Scientist: The target is a BlaI/MecI/CopY family transcriptional regulator from an unclassified Nonomuraea, possibly just one domain of it.

Target sequence: MGEFGPLEQAVMECLWAASRPLLIRDVLEQVNHARERPLAYTTLQTVADRLARKALVTRSRVGTAIAYAPTRSREEHVLAVMLDALSDLPDRGPVLARFAESVDSEDAQRLLDALADRGASGPTRSEGPWQETSRD

Starting binder: NLSDEALEAFERLEQLIEEELGQEDVFIFGRYALEMLEGAYEGDKEEMREYREEFLEEAKDKMSPKIREAFEKLVEIAEKLANQ

A model of the two together, with the target as the first chain:
Amino acid sequence: MGEFGPLEQAVMECLWAASRPLLIRDVLEQVNHARERPLAYTTLQTVADRLARKALVTRSRVGTAIAYAPTRSREEHVLAVMLDALSDLPDRGPVLARFAESVDSEDAQRLLDALADRGASGPTRSEGPWQETSRD
Amino acid sequence: NLSDEALEAFERLEQLIEEELGQEDVFIFGRYALEMLEGAYEGDKEEMREYREEFLEEAKDKMSPKIREAFEKLVEIAEKLANQ
């Protein structure tokens, strides 16, 4: 349901793990390393270009080649998915309570610390989710 | 599972196109078949139909019986996947 297909997921995982934009040949090498049957260069190029059309990756020129990088960090992407799922609920309370019960104690403590800091830094912004300052 | 079957069906189709027609046609035809499959993961049946038709139109006079059979197998699996 609107999620990544397995090839899209594989490409995104490679791009999120990288410290810099990757060429398709770099992605191909990483993806095929673990595969018994290697994928074609053009297959990964098509997937990456589809992700670019969805604004999930950006394209840039490096010499004569095209490099790909994720539009958002993995963390920002996961956050967007979580917030989108919550926005469909008429009452978020029960889901948030169950989430709090389900997280392990370390993550619960991280969340508590973050909420405490939020009180010191200010509450949720009133503007849309795509402000430039929220990406960094 | 259906996701793995669909990917295997696509890889078989891609291999046949490369062997019979060459790498250039893998980019042209394989692209449309892959886009159809990606539409199936999203449940976008209109996108699936559009890319299926693009594949058939572009491959019209180049499609061997083996390529046709492989493509129809992919379509069958993709339709099941989209209906999950």
């Amino acid at each position: 349901m609107g999620e990544f297909g397995p090839l899209e997921q594989a490409v995104m995982e490679c791009l999120w793990a990288a410290s810099r934009p990757l060429l398709i040949r770099d992605v191909l090498e990483q993806v095929n390393h673990a595969r018994e049957r290697p994928l074609a260069y053009t297959t990964l190029q098509t997937v990456a270009d589809r992700l670019a059309r969805k604004a999930l990756v950006t394209r840039s020129r490096v010499g004569t080649a095209i490099a790909y990088a994720p539009t958002r960090s993995r963390e920002e992407h996961v956050l967007a998915v979580m917030l989108d799922a919550l926005s469909d609920l008429p009452d978020r309370g029960p889901v948030l309570a169950r989430f709090a019960e389900s997280v392990d104690s370390e993550d619960a403590q991280r969340l508590l610390d973050a909420l405490a800091d939020r009180g010191a830094s200010g509450p949720t912004r009133s503007e849309g989710p795509w402000q430039e300052t929220s990406r960094d | 599972n259906l996701s793995d079957e669909a990917l295997e069906a696509f890889e078989r189709l891609e291999q046949l196109i490369e062997e019979e027609l060459g790498q250039e046609d893998v980019f042209i035809f394989g692209r449309y078949a892959l886009e159809m499959l990606e539409g199936a993961y999203e449940g976008d049946k209109e996108e699936m139909r559009e890319y299926r038709e693009e594949f058939l139109e572009e491959a019209k006079d180049k499609m061997s019986p083996k390529i046709r059979e492989a493509f129809e197998k992919l379509v069958e699996i993709a339709e099941k996947l989209a209906n999950q």

All structures and outcomes here are computed, with none measured in an experiment.

The first variant is E38->L, in the binder's second helix. The glutamate lies against the target's R50 and E8. What happens?

Colleague: It is predicted to be helpful and becomes the reference. Leucine packs against the target's V47 and R50, probably gaining hydrophobic contact while relieving repulsion from its E8.

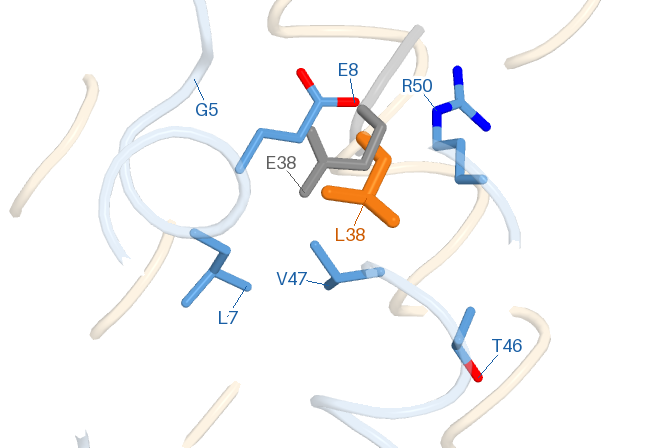
E38->L near target E8, V47 and R50, with the old side chain gray, the new one orange and target residues blue. In every panel, a dashed line is a polar contact in that particular model; the description keeps to bonds found in a majority of the models.

Scientist: Next come L7->M, L34->F, L38->F and E42->D together. On the target, binder L7 touches L7, L34 touches T43 and T46, L38 meets V47 and R50, and E42 forms salt bridges with R50 and K54.

Colleague: The combination is predicted to be very harmful, leaving no reliable binding pose. The aromatic rings may crowd the interface, but this variant cannot single out a cause.

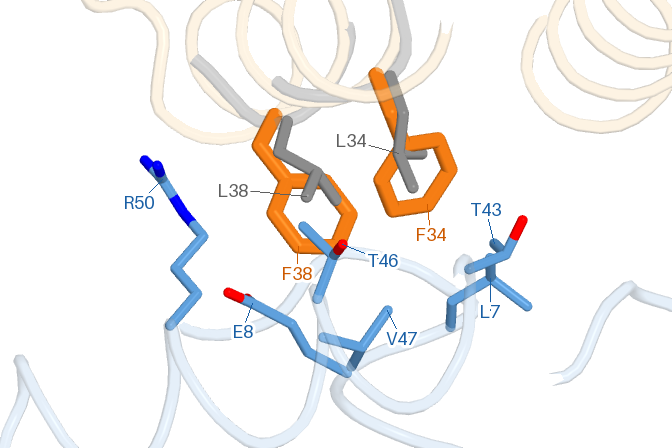
L34->F and L38->F near target T43, T46, V47 and R50.

Scientist: What about L34->S, replacing the leucine that rests on the target's T43 and T46?

Colleague: That is predicted to be severely harmful, and the binder has no convincing placement. Serine is probably too small and polar to cover the threonines.

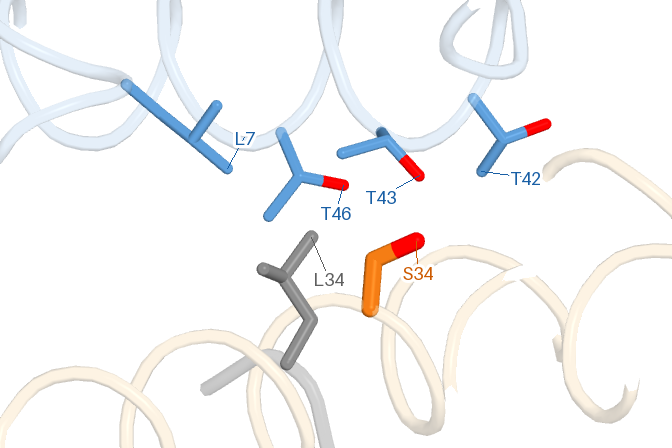
L34->S beside target T43 and T46.

Scientist: R12->D reverses a charge in the first helix, where the arginine has no lasting target contact.

Colleague: This one is predicted to be helpful, so it becomes the reference. Aspartate forms a salt bridge with the target's R37, binder Q15 gains a hydrogen bond to that arginine, and binder E11 packs on target L39. An acid presumably suits R37 better than another positive charge.

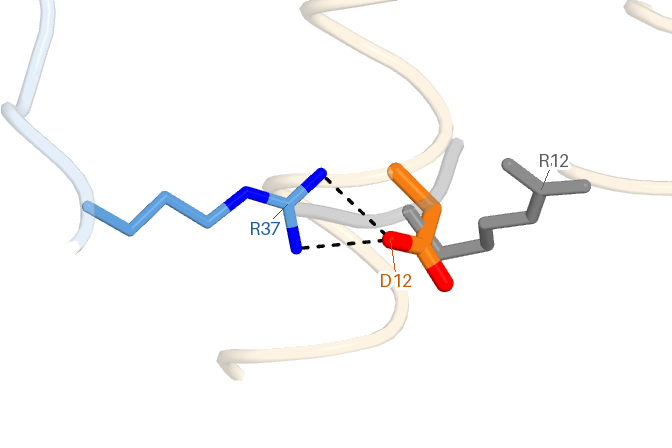
R12->D with target R37.

Scientist: Now E11->D, G39->W, Y41->L and E42->W. E11 pairs with the target's R35 and R37 and touches L39. G39 grazes target R50, Y41 covers target G5 and P6, and E42 pairs with target R50 and K54.

Colleague: Together they are predicted to be very harmful, and no dependable complex emerges. Lost salt bridges, lost tyrosine packing or bulky tryptophans could each contribute.

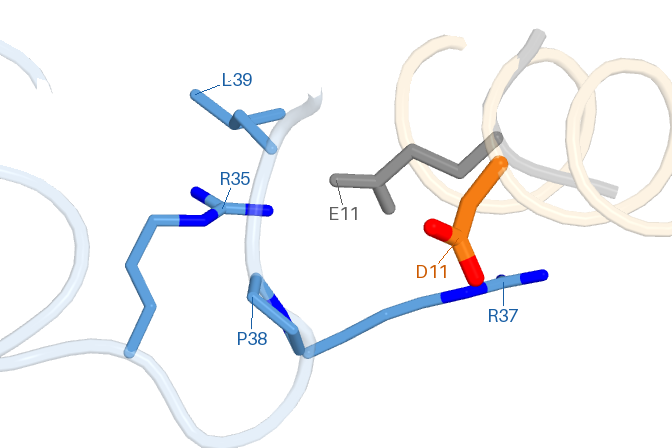
E11->D, laid onto the earlier design's pose, near target R35, R37 and L39.

Scientist: And F10->H? The phenylalanine only brushes the target's T43.

Colleague: It is predicted to be harmful. Histidine keeps that light contact, but binder E11 loses its backbone hydrogen bond to target R37. Perhaps the more hydrophobic ring helps seat the first helix.

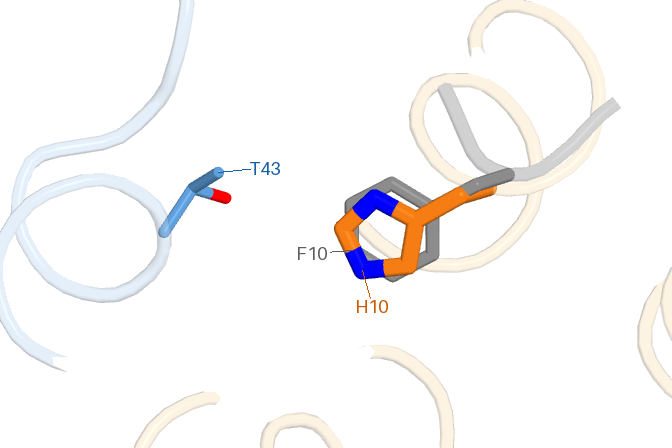
F10->H near target T43.

Scientist: How does L34->F fare alone, at the leucine lying on target T43 and T46?

Colleague: Even alone it is predicted to be strongly harmful, with no trustworthy pose. The ring is probably too bulky, and this mutation could suffice to explain the earlier variant containing it.

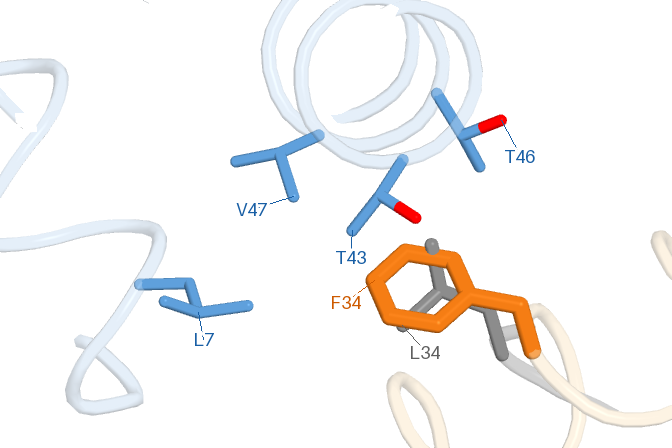
L34->F beside target T43, T46 and V47.

Scientist: Then E42->D alone. The glutamate pairs with the target's R50 and K54, close to its negatively charged E8.

Colleague: The shorter acid is predicted to be helpful and is carried forward. It keeps the salt bridges and remains near target E8. Binder L38 gains packing on target L7, while binder E11 loses packing on target L39. A small shift in seating may be responsible, though the contacts don't settle it.

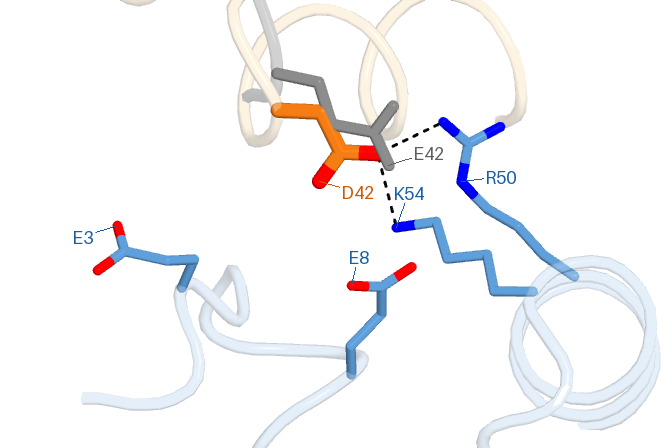
E42->D among target E8, R50 and K54.

Scientist: G30->I adds a side chain where the binder makes no steady contact.

Colleague: That mutation is predicted to be harmful. Isoleucine barely reaches the target's T42 and T43, and binder L38 leaves target L7. The added bulk may nudge the helix out of place.

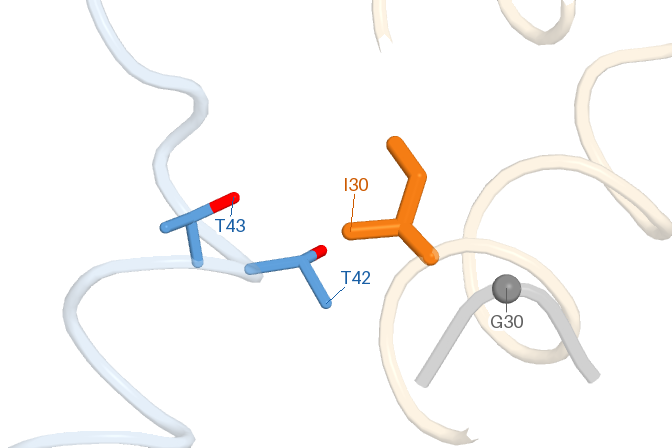
G30->I near target T42 and T43.

Scientist: What does L38->A do? The leucine currently meets the target's L7, V47 and R50.

Colleague: It is predicted to be very harmful. Alanine retains only R50, apparently too short for the hydrophobic patch. Binder E11 regains target L39, without making up the loss.

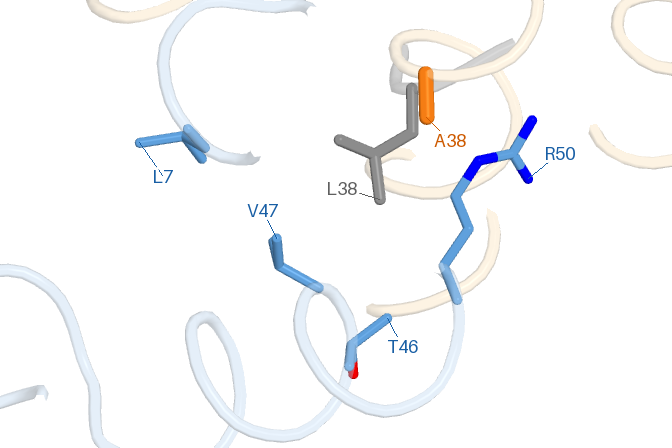
L38->A facing target L7, V47 and R50.

Scientist: And L38->V, against the same target L7, V47 and R50?

Colleague: Valine, too, is predicted to be highly harmful. It touches the target's E8 and R50 but misses L7 and V47, suggesting that this position needs leucine's reach as well as its hydrophobicity.

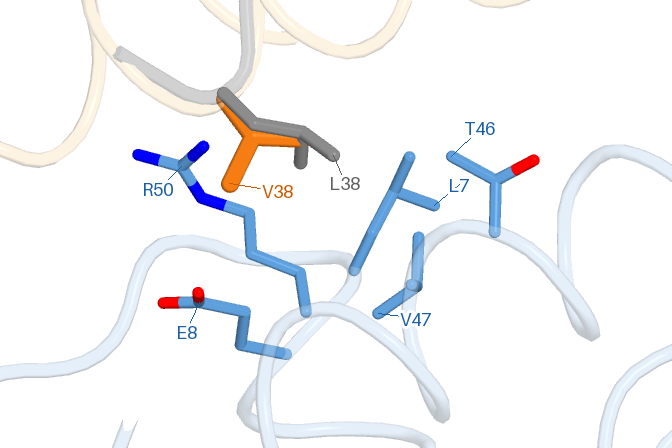
L38->V near target L7, E8, V47 and R50.

Scientist: E54->L changes a third-helix residue with no regular target contact.

Colleague: This is predicted to be harmless, with no real gain, so the reference stays. Leucine makes no steady contact either.

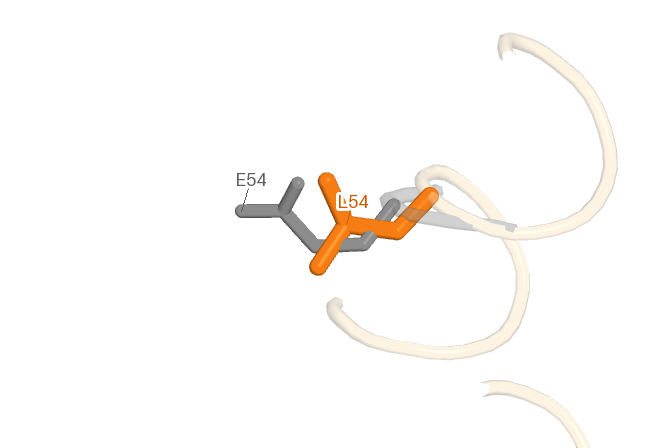
E54->L, with no target residue close enough to draw.

Scientist: What about F27->Q, where the ring just skims target T42?

Colleague: The swap is predicted to be harmless but isn't kept. Glutamine skims T42 too, so the ring seems dispensable.

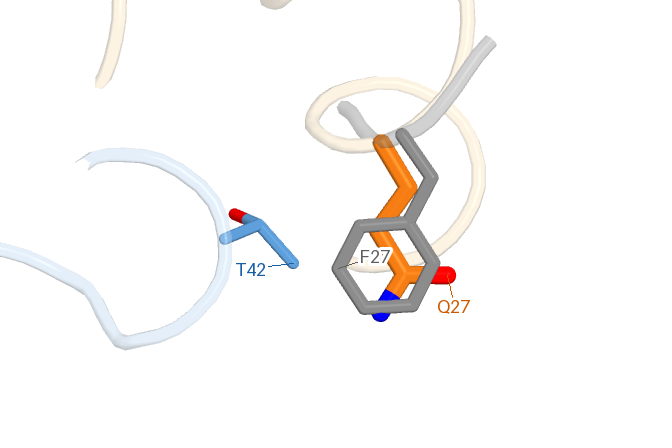
F27->Q near target T42.

Scientist: Next are F27->D, R31->K, L34->T and R52->A. F27 lightly touches target T42, R31 grazes target T46, L34 packs on target T43 and T46, and R52 has no stable contact.

Colleague: The set is predicted to be helpful, and all four enter the reference. D27 packs against and hydrogen-bonds to target T42. T34 keeps target T46, while binder F10 now packs on target T43. K31 still grazes T46, and A52 stays clear. The new hydrogen bond may contribute, but no mutation is isolated. Threonine's methyl group may preserve packing that serine cannot, without phenylalanine's bulk.

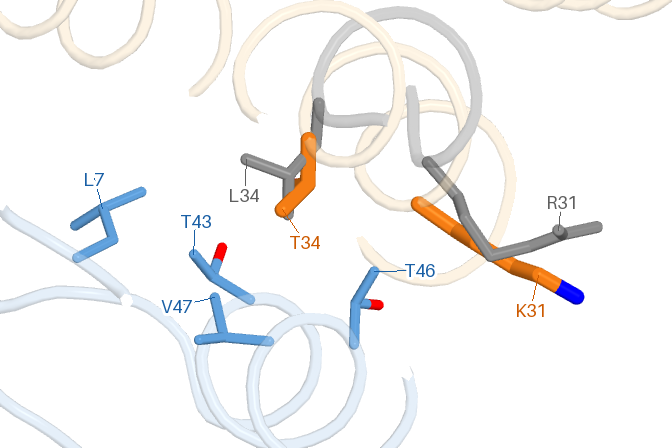
L34->T and R31->K near target T43 and T46.

Scientist: E14->V replaces a glutamate that hydrogen-bonds to target T43.

Colleague: It is predicted to be harmless, and the reference stands. Valine makes no lasting contact, binder E11 loses its backbone bond to target R37, and binder D27 loses packing on target T42. Binder T34 picks up target T43, which may compensate.

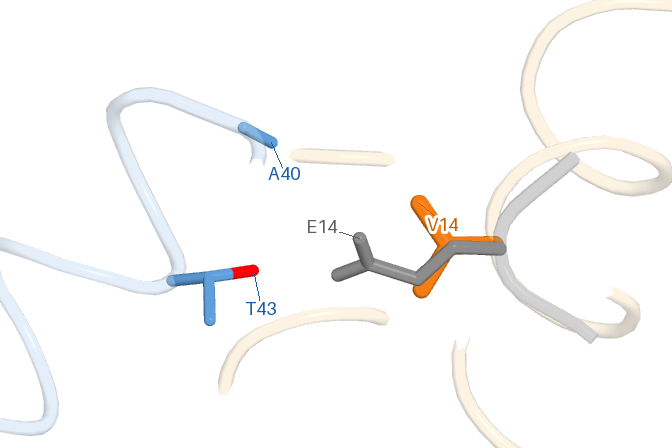
E14->V near target A40 and T43.

Scientist: Now E8->K, K31->H, L37->I and E47->S. Binder E8, K31 and L37 lightly touch the target's R37, T46 and L7, respectively, and E47 forms a salt bridge with its R50.

Colleague: This variant is predicted to be harmful. H31 gains a hydrogen bond to target T46 and I37 still brushes target L7, but S47 only grazes target R50. K8 puts positive charge beside target R37, and binder E11 loses its hold on that arginine. Poorer charge matching is plausible, though the mutations' effects can't be separated.

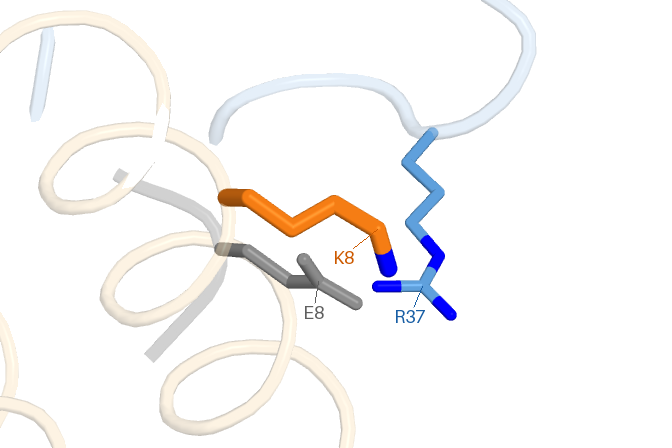
E8->K beside target R37.

Scientist: What of E11->M, E35->L, G39->S and K73->E? E11 pairs with target R35 and R37, while E35 pairs with target R50 and R53 and packs on T46. G39 barely meets target R50, and K73 has no steady contact.

Colleague: Overall they are predicted to be harmless, and none is kept. The salt bridges from both glutamates vanish. M11 retains the backbone bond to target R37 and packs on R37 and L39, while L35 stays on target T46. S39 and E73 change little at the interface. Hydrophobic packing may offset the lost charge pairs.

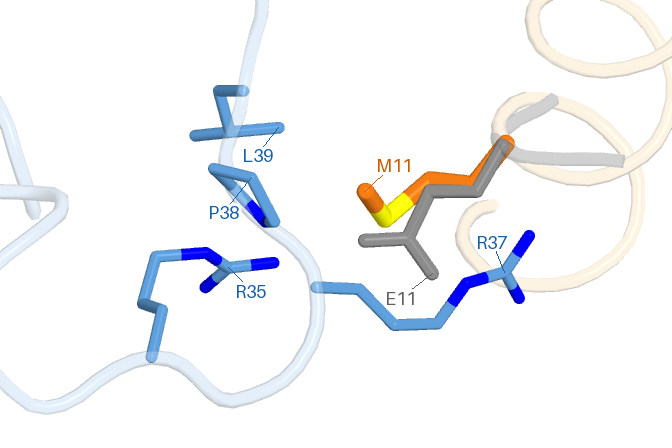
E11->M near target R35, R37 and L39.

Scientist: And K73->E by itself, at that noncontacting fourth-helix lysine?

Colleague: The reversal is predicted to be harmless and isn't adopted. Glutamate also stays clear of the target.

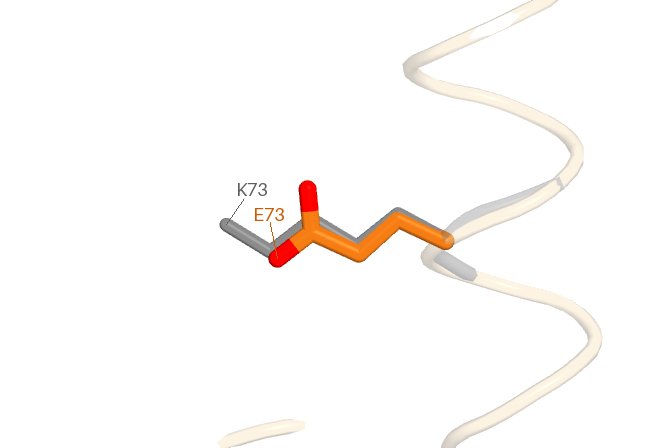
K73->E, with no target residue near enough to show.

Scientist: E5->K reverses a first-helix charge that has no persistent target partner.

Colleague: That is also predicted to be harmless, leaving the reference unchanged. Lysine finds no partner either.

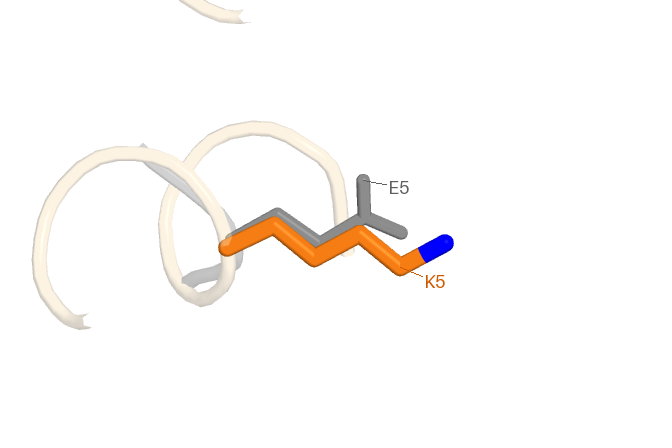
E5->K, with no target residue within drawing range.

Scientist: Which design comes out best overall?

Colleague: The one carrying R12->D, F27->D, R31->K, L34->T, E38->L, E42->D and R52->A. It is predicted to be far better than the start, with a confidently modelled interface.

Final binder: NLSDEALEAFEDLEQLIEEELGQEDVDIFGKYATEMLLGAYDGDKEEMREYAEEFLEEAKDKMSPKIREAFEKLVEIAEKLANQ

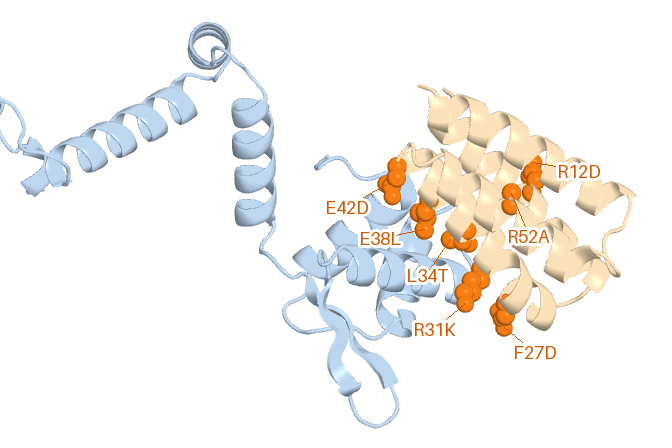
The final complex, with the target pale blue, the binder pale orange and side chains that differ from the start as orange spheres.

Scientist: So what does this target want from a binder?

Colleague: The predictions favor well-fitted packing surrounded by acids. Position 38 wants leucine, reaching target V47 and R50. Position 34 accepts leucine or, in the combination tried, threonine against target T46. Phenylalanine is preferred over histidine at 10, by target T43. Binder L7 and Y41 cover the target's L7, G5 and P6, though neither is tested alone.

Aspartate is favored at 12, facing target R37, and at 42, facing target R50 and K54. Binder E11, E35 and E47 add salt bridges, although hydrophobic replacements at 11 and 35 are tolerated in one combination. D27, E14 and Q15 supply hydrogen bonds, with E14 replaceable.

The predictions argue against shortening L38, serine or phenylalanine at 34, bulk at 30 and, probably, positive charge near target R37. The mutations tried at 5, 54 and 73 make little difference.